Side-chain edits to a minibinder for an archaeal DUF3227 protein

The target is a DUF3227 domain-containing protein from Archaea.

Target sequence: MAIPADVEEYVEKHIKLMISQTETYLPFIKVAFPYSNNVADGVYSLIIGSALSVFVNQFAMKMKYPTAEDFTDFGKIAIKYRDQVDKFFT

Starting binder sequence: SEEDKRRFERRVEWLKEVLRKAGVDEDEVEEFERKMKSGYKENPEFWLQLLDVLTEIIKELLQ

Structure prediction before any mutation:
């Protein structure tokens, strides 16, 4: 991956923290997306949306903006965490 | 900061009302509040960002 190591570490730390706090915000997700809907998709979407914001902000702190390749690398990071989210709902 | 703390508290109260109007059990609403306040003390920046995202989701759902 071409993204800076410190950006990657910060983004992954944020994703892990979001996963660890799933029980805290889960009541809202269940209200917005009833259990018969895919709750794991809702939780994952929230986590990745928040992490993407953090990703862009980390580049902005370096006076930069992510390239298309950098966004692709973000996606590769995000995919690594889908199973952890799914496990919470098994 | 004191402004951040007031913003956090207002957001939490608003989210609690959303849950109540949706019929969420009061015990679950109170647990949500306790977890949010506990987390905020340990990591205010993370929880303020999370509240901003949750607020956007609710605005879209209420349209």
């Amino acid at each position: 991956m071409a993204i800076p190591a410190d950006v990657e570490e910060y983004v992954e730390k944020h994703i892990k923290l979001m996963i660890s706090q799933t029980e805290t915000y889960l009541p809202f997700i269940k209200v917005a997306f009833p259990y018969s809907n895919n709750v794991a998709d809702g939780v994952y979407s929230l986590i990745i949306g928040s992490a993407l914001s953090v990703f862009v902000n980390q580049f902005a702190m370096k006076m930069k903006y992510p390239t298309a390749e950098d966004f692709t690398d973000f996606g590769k990071i995000a995919i690594k965490y889908r199973d952890q989210v799914d496990k919470f709902f098994t | 900061s004191e402004e951040d703390k007031r913003r956090f508290e207002r957001r939490v109260e608003w989210l609690k009302e959303v849950l109540r109007k949706a019929g969420v059990d009061e015990d679950e609403v109170e647990e949500f509040e306790r977890k949010m306040k506990s987390g905020y003390k340990e990591n205010p920046e993370f929880w303020l960002q999370l509240l901003d995202v949750l607020t956007e989701i609710i605005k879209e759902l209420l349209q």

None of these binders has been made or tested, so every structure and outcome here is a computed prediction.

Trial 1. Problem: Val53, on the binder's third helix, only grazes the target's Leu46 and Ser50. What does V53I do? Solution: Predicted binding is about the same, and the starting design remains the running best. Ile53 sits more snugly against target Ser50, but one extra carbon beside a small polar residue probably buries too little surface to matter.

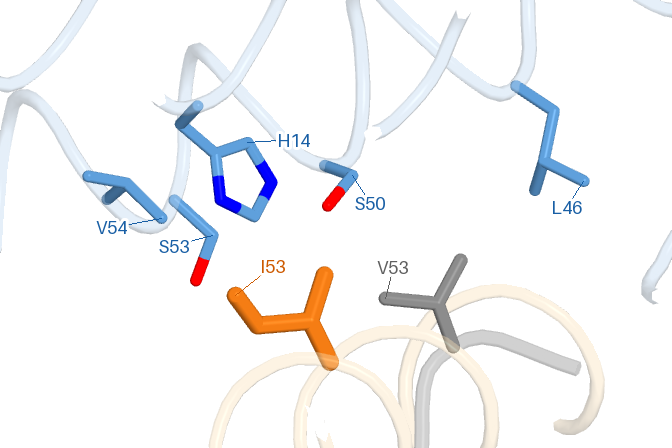
V53I near target Leu46 and Ser50, with the old side chain in gray, the new one in orange and target residues in blue. In every panel, a dashed line is a polar contact in that particular model; the text counts only contacts that most of the models share.

Trial 2. Problem: Glu28, on the binder's second helix, rests against target Pro27. What happens when E28R reverses its charge? Solution: Predicted binding hardly moves, so the edit is left behind. Arg28 finds no lasting partner on the target. Binder Val18 gains contact with target Phe28, while binder Lys35 and Met36 leave target Thr24, and Lys35 loses its salt bridge to target Glu23. These second-helix contacts may count for little, or the gain may offset their loss.

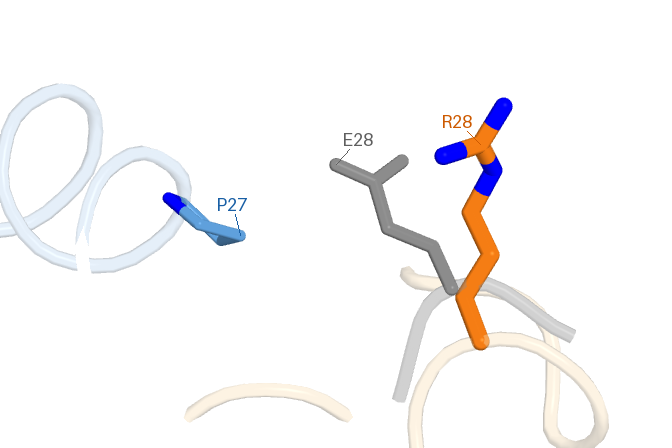
E28R beside target Pro27.

Trial 3. Problem: Phe46, on the binder's third helix, lies against the target's His14, Leu17 and Met18. How does F46Y fare? Solution: Predicted binding is weaker, and Phe46 stays. The variant cannot be placed reliably on the target, so its contacts are unknown. Tyrosine adds only a hydroxyl, which may be costly to bury near greasy side chains without a hydrogen-bond partner.

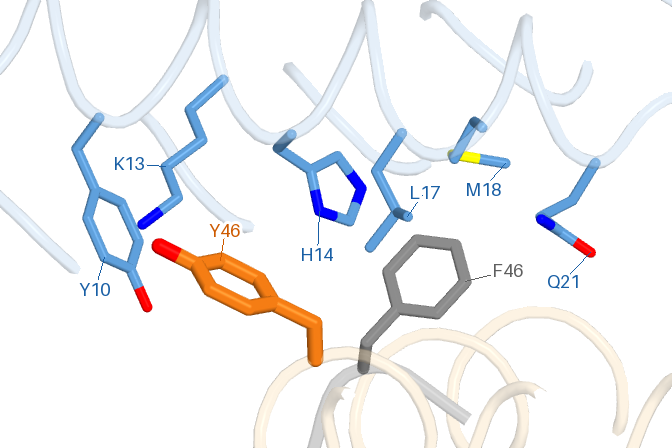
F46Y among target residues including His14, Leu17, Met18 and Gln21.

Trial 4. Problem: Leu19, on the binder's first helix, touches target Pro27 and Phe28. What is the effect of L19K? Solution: The edit weakens predicted binding and is dropped. No trustworthy bound structure emerges. A likely reason is that the proline and phenylalanine rings suit a hydrophobic neighbour and offer nothing to balance a lysine's charge.

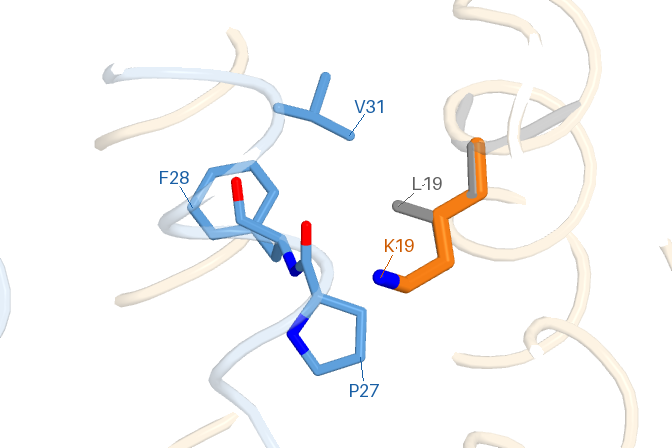
The L19K variant laid onto the earlier design's pose, with target Pro27, Phe28 and Val31.

Trial 5. Problem: Lys35, on the binder's second helix, forms a salt bridge with target Glu23 and leans on target Thr24. What comes of K35Y? Solution: Weaker predicted binding leaves the running best as it is. The variant's position on the target is uncertain. Losing the salt bridge seems an incomplete explanation, since it also vanishes in trial 2 at no net cost. The bulky ring may fit this polar spot poorly.

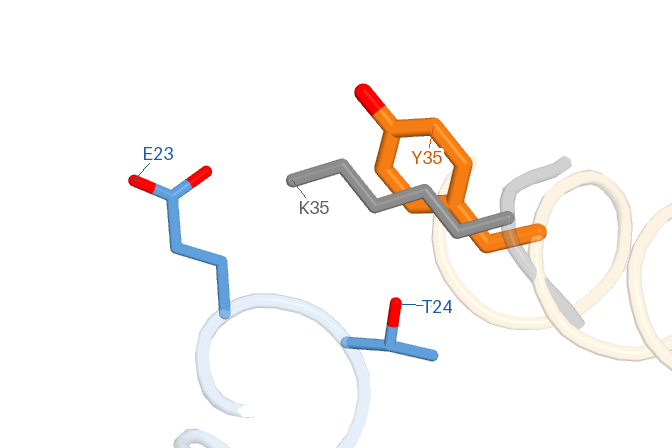
K35Y with target Glu23 and Thr24.

Trial 6. Problem: Gln49, on the binder's third helix, brushes target His14 and Val54. Does shortening it with Q49S matter? Solution: There is no real change in predicted binding, and Gln49 is retained. Ser49 makes only glancing contact with target His14, Ser50 and Val54. The salt bridge from binder Lys35 to target Glu23 disappears again, which suggests that it contributes little.

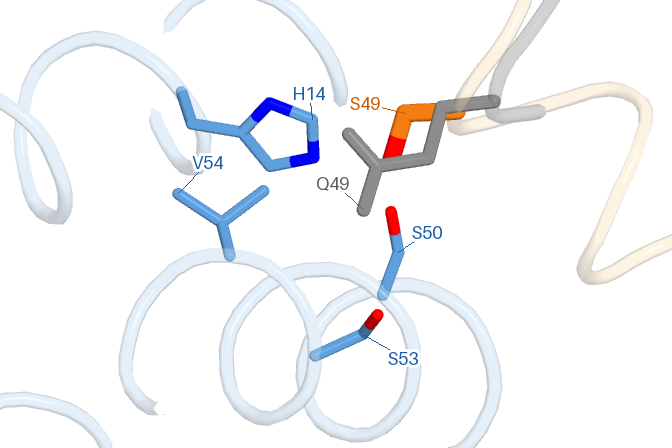
Q49S with target His14, Ser50, Ser53 and Val54.

Trial 7. Problem: Ile57, on the binder's third helix, just reaches target Leu46. How does the design respond to I57F? Solution: Predicted binding is far stronger, and this variant becomes the running best. Phe57 nestles against the target's Ile29, Ala32, Phe33 and Leu46. Elsewhere, binder Phe32 now meets target Thr24, and binder Leu54 meets target Tyr25. The ring appears to fill a hydrophobic hollow that isoleucine leaves mostly empty, perhaps also settling the surrounding interface.

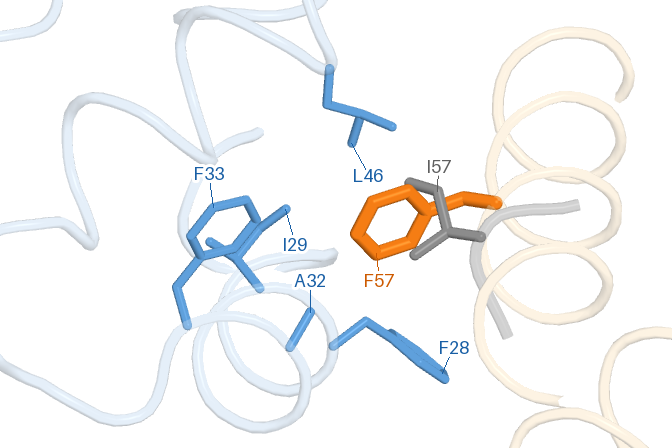
I57F with target Phe28, Ile29, Ala32, Phe33 and Leu46.

Trial 8. Problem: Leu61, near the end of the binder's third helix, contacts target Ala32. What does L61M change? Solution: Predicted binding stays level with the running best, so the edit is not kept. Met61 touches target Phe33 as well as Ala32. That added reach brings no evident benefit, possibly because holding a flexible methionine in place has a cost of its own.

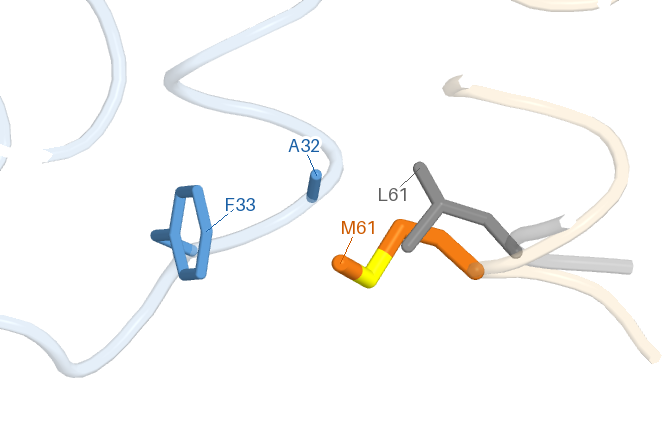
L61M beside target Ala32 and Phe33.

Trial 9. Problem: Leu15, on the binder's first helix, sits against target Phe28. What follows when L15I swaps it for its isomer? Solution: Predicted binding becomes much weaker, and Leu15 stays. There is no dependable model of this complex. Both residues are greasy and equal in size, so shape is the likely cause: isoleucine branches next to the backbone, which could disturb either the fit to target Phe28 or the binder's own helix packing.

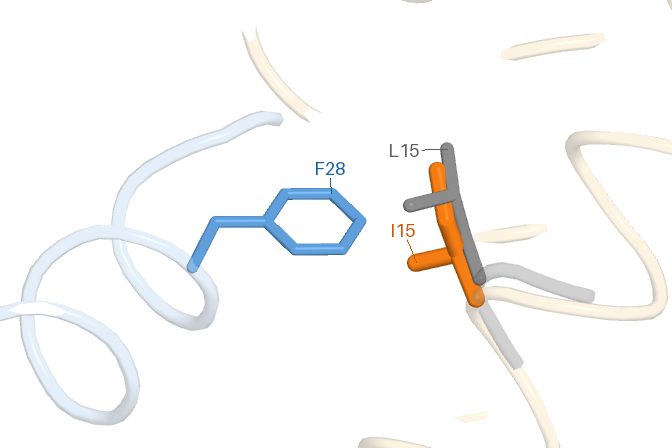
L15I next to target Phe28.

Trial 10. Problem: Leu54, on the binder's third helix, presses against target Tyr25 and Phe28. Where does L54T lead? Solution: The result is far weaker predicted binding, and the edit is discarded. How the variant would sit on the target is unclear. Threonine is shorter, more polar and less suited to a helix, so it probably cannot cover these aromatic rings as leucine does.

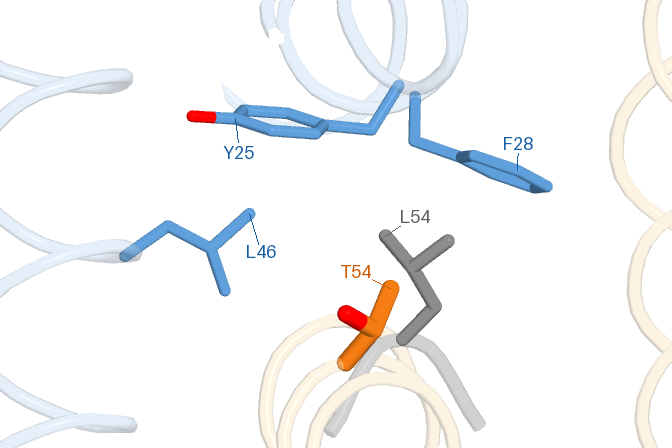
L54T with target Tyr25, Phe28 and Leu46.

Trial 11. Problem: In the running best, binder Phe46 touches target His14, Leu17, Met18 and Gln21. What happens when F46I replaces the ring with a branched chain? Solution: Predicted binding is much weaker, so the ring remains. The prediction gives no reliable arrangement of the two chains. Taken with the tyrosine result, this suggests that the site prefers a side chain that is both broad and nonpolar.

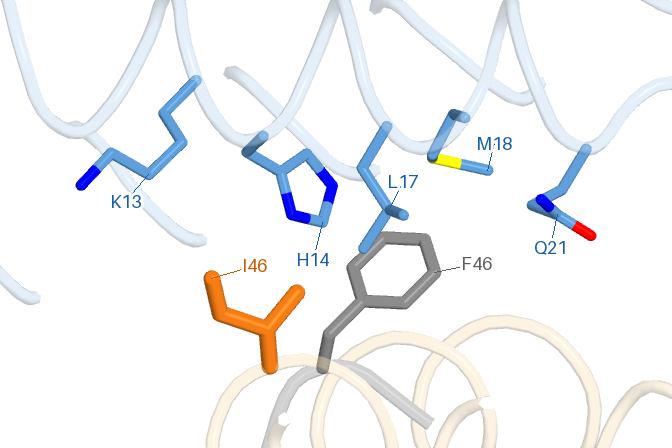
F46I with target Lys13, His14, Leu17, Met18 and Gln21.

Trial 12. Problem: Binder Leu61 still rests on target Ala32. What does trimming it with L61A do? Solution: Stronger predicted binding makes this the running best, now carrying I57F/L61A. Ala61 keeps the contact with target Ala32, while binder Met36 loses touch with target Thr24. The contacts do not explain the gain. Alanine favors helices, and it may also fit here more easily than the larger leucine or methionine.

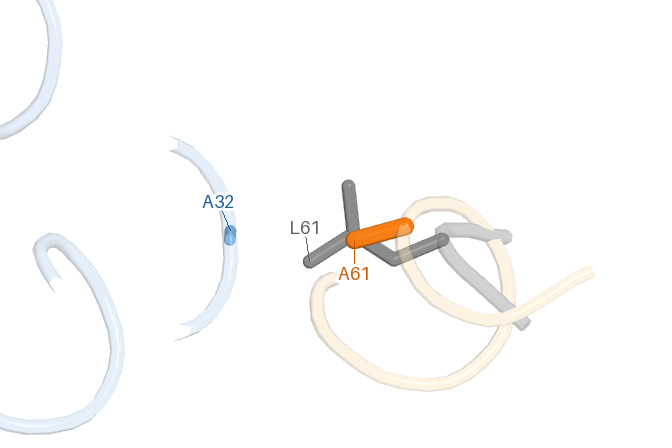
L61A beside target Ala32.

Trial 13. Problem: Leu50, on the binder's third helix, lies against target Met18 and Tyr25. How does L50F turn out? Solution: Predicted binding is far weaker, and Leu50 is kept. Phe50 holds both partners and adds target Leu46, but its neighbours give ground. Binder Phe46 loses target Gln21, and binder Gln49 loses both its contact with target His14 and its hydrogen bond to target Ser50. The ring probably acts as a wedge, easing this stretch of helix away from the target.

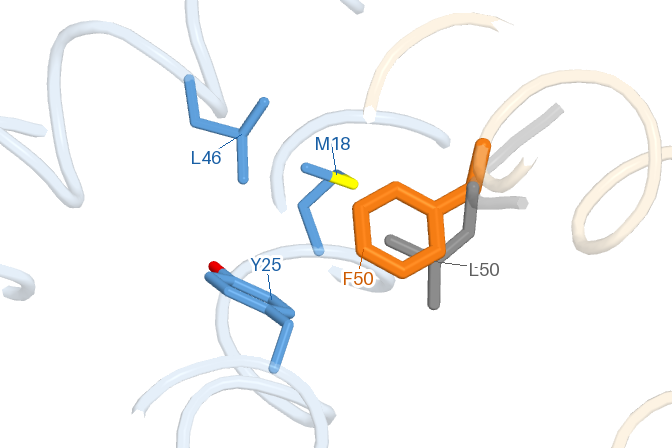
L50F with target Met18, Tyr25 and Leu46.

Trial 14. Problem: Binder Phe46 continues to span target His14, Leu17, Met18 and Gln21. What is the effect of F46V? Solution: The edit makes predicted binding much weaker and is not carried forward. The modelled placement is too uncertain to read contacts from. Valine is smaller even than isoleucine, and presumably shares its inability to cover the surface beneath the ring.

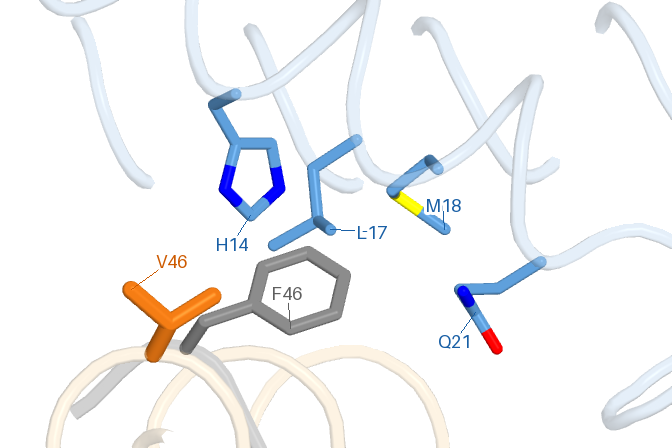
F46V with target His14, Leu17, Met18 and Gln21.

Trial 15. Problem: Ile58, on the binder's third helix, contacts target Phe28. What comes of I58M? Solution: Predicted binding is far stronger, and the edit joins the running best. Met58 keeps target Phe28 and extends to target Val31 and Ala32, while binder Ala22 regains the contact with Val31 that it has in the starting design. The longer, unbranched chain seems able to follow this hydrophobic surface farther than isoleucine can.

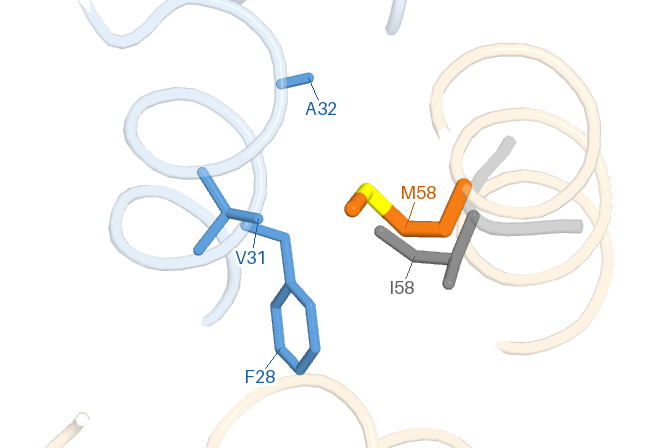
I58M with target Phe28, Val31 and Ala32.

Trial 16. Problem: With Met58 in the binder, Phe46 still meets target His14, Leu17, Met18 and Gln21. How does F46V behave in this setting? Solution: Once again predicted binding is far weaker, and the running best stands. This time the contacts can be read, and Val46 reaches only target Leu17. Binder Trp47 also comes off target Thr24, and the hydrogen bonds from binder Glu45 to target Tyr10 and from binder Gln49 to target Ser50 are lost. The ring therefore seems to position its neighbours as well as make contacts of its own.

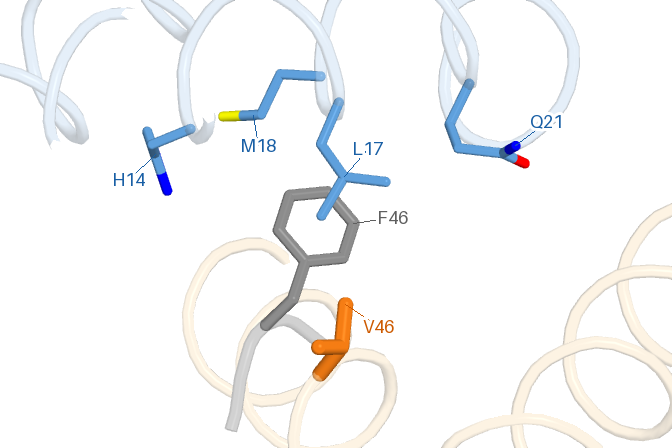
F46V shown against target His14, Leu17, Met18 and Gln21.

The best design overall carries I57F/I58M/L61A, and its predicted binding is far stronger than that of the start, with a confidently modelled interface.

Final binder sequence: SEEDKRRFERRVEWLKEVLRKAGVDEDEVEEFERKMKSGYKENPEFWLQLLDVLTEFMKEALQ

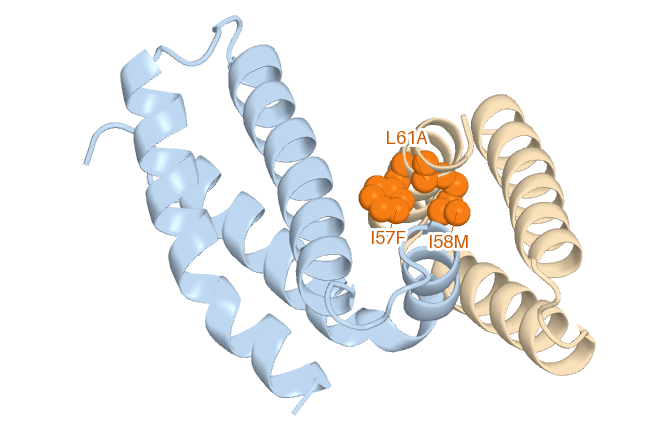
The whole final complex, with the target in pale blue, the binder in pale orange and the side chains that differ from the start as orange spheres.

So what does this target want from a binder? The predictions favor a closely fitted hydrophobic face, carried mainly by the binder's third helix. Binder position 46 does best with phenylalanine over target His14, Leu17, Met18 and Gln21. Leucine suits binder position 50, against target Met18, and position 54, against target Tyr25 and Phe28. Farther along the binder, the favored residues are phenylalanine at 57 for target Ile29, Ala32, Phe33 and Leu46, methionine at 58 for target Phe28, Val31 and Ala32, and a small alanine at 61.

From the first helix, binder Leu15 and Leu19 help enclose target Phe28. Binder Glu45 and Gln49 add hydrogen bonds to target Tyr10 and Ser50, though no trial isolates the value of those bonds, and the salt bridge to target Glu23 looks dispensable.

On the binder, the predictions argue against a hydroxyl or a smaller branched chain at 46, isoleucine at 15, lysine at 19, threonine at 54, and the aromatic rings tried at 35 and 50. They favor added reach where hydrophobic target surface seems to lie uncovered, as at binder positions 57 and 58, provided the neighbouring contacts stay in place.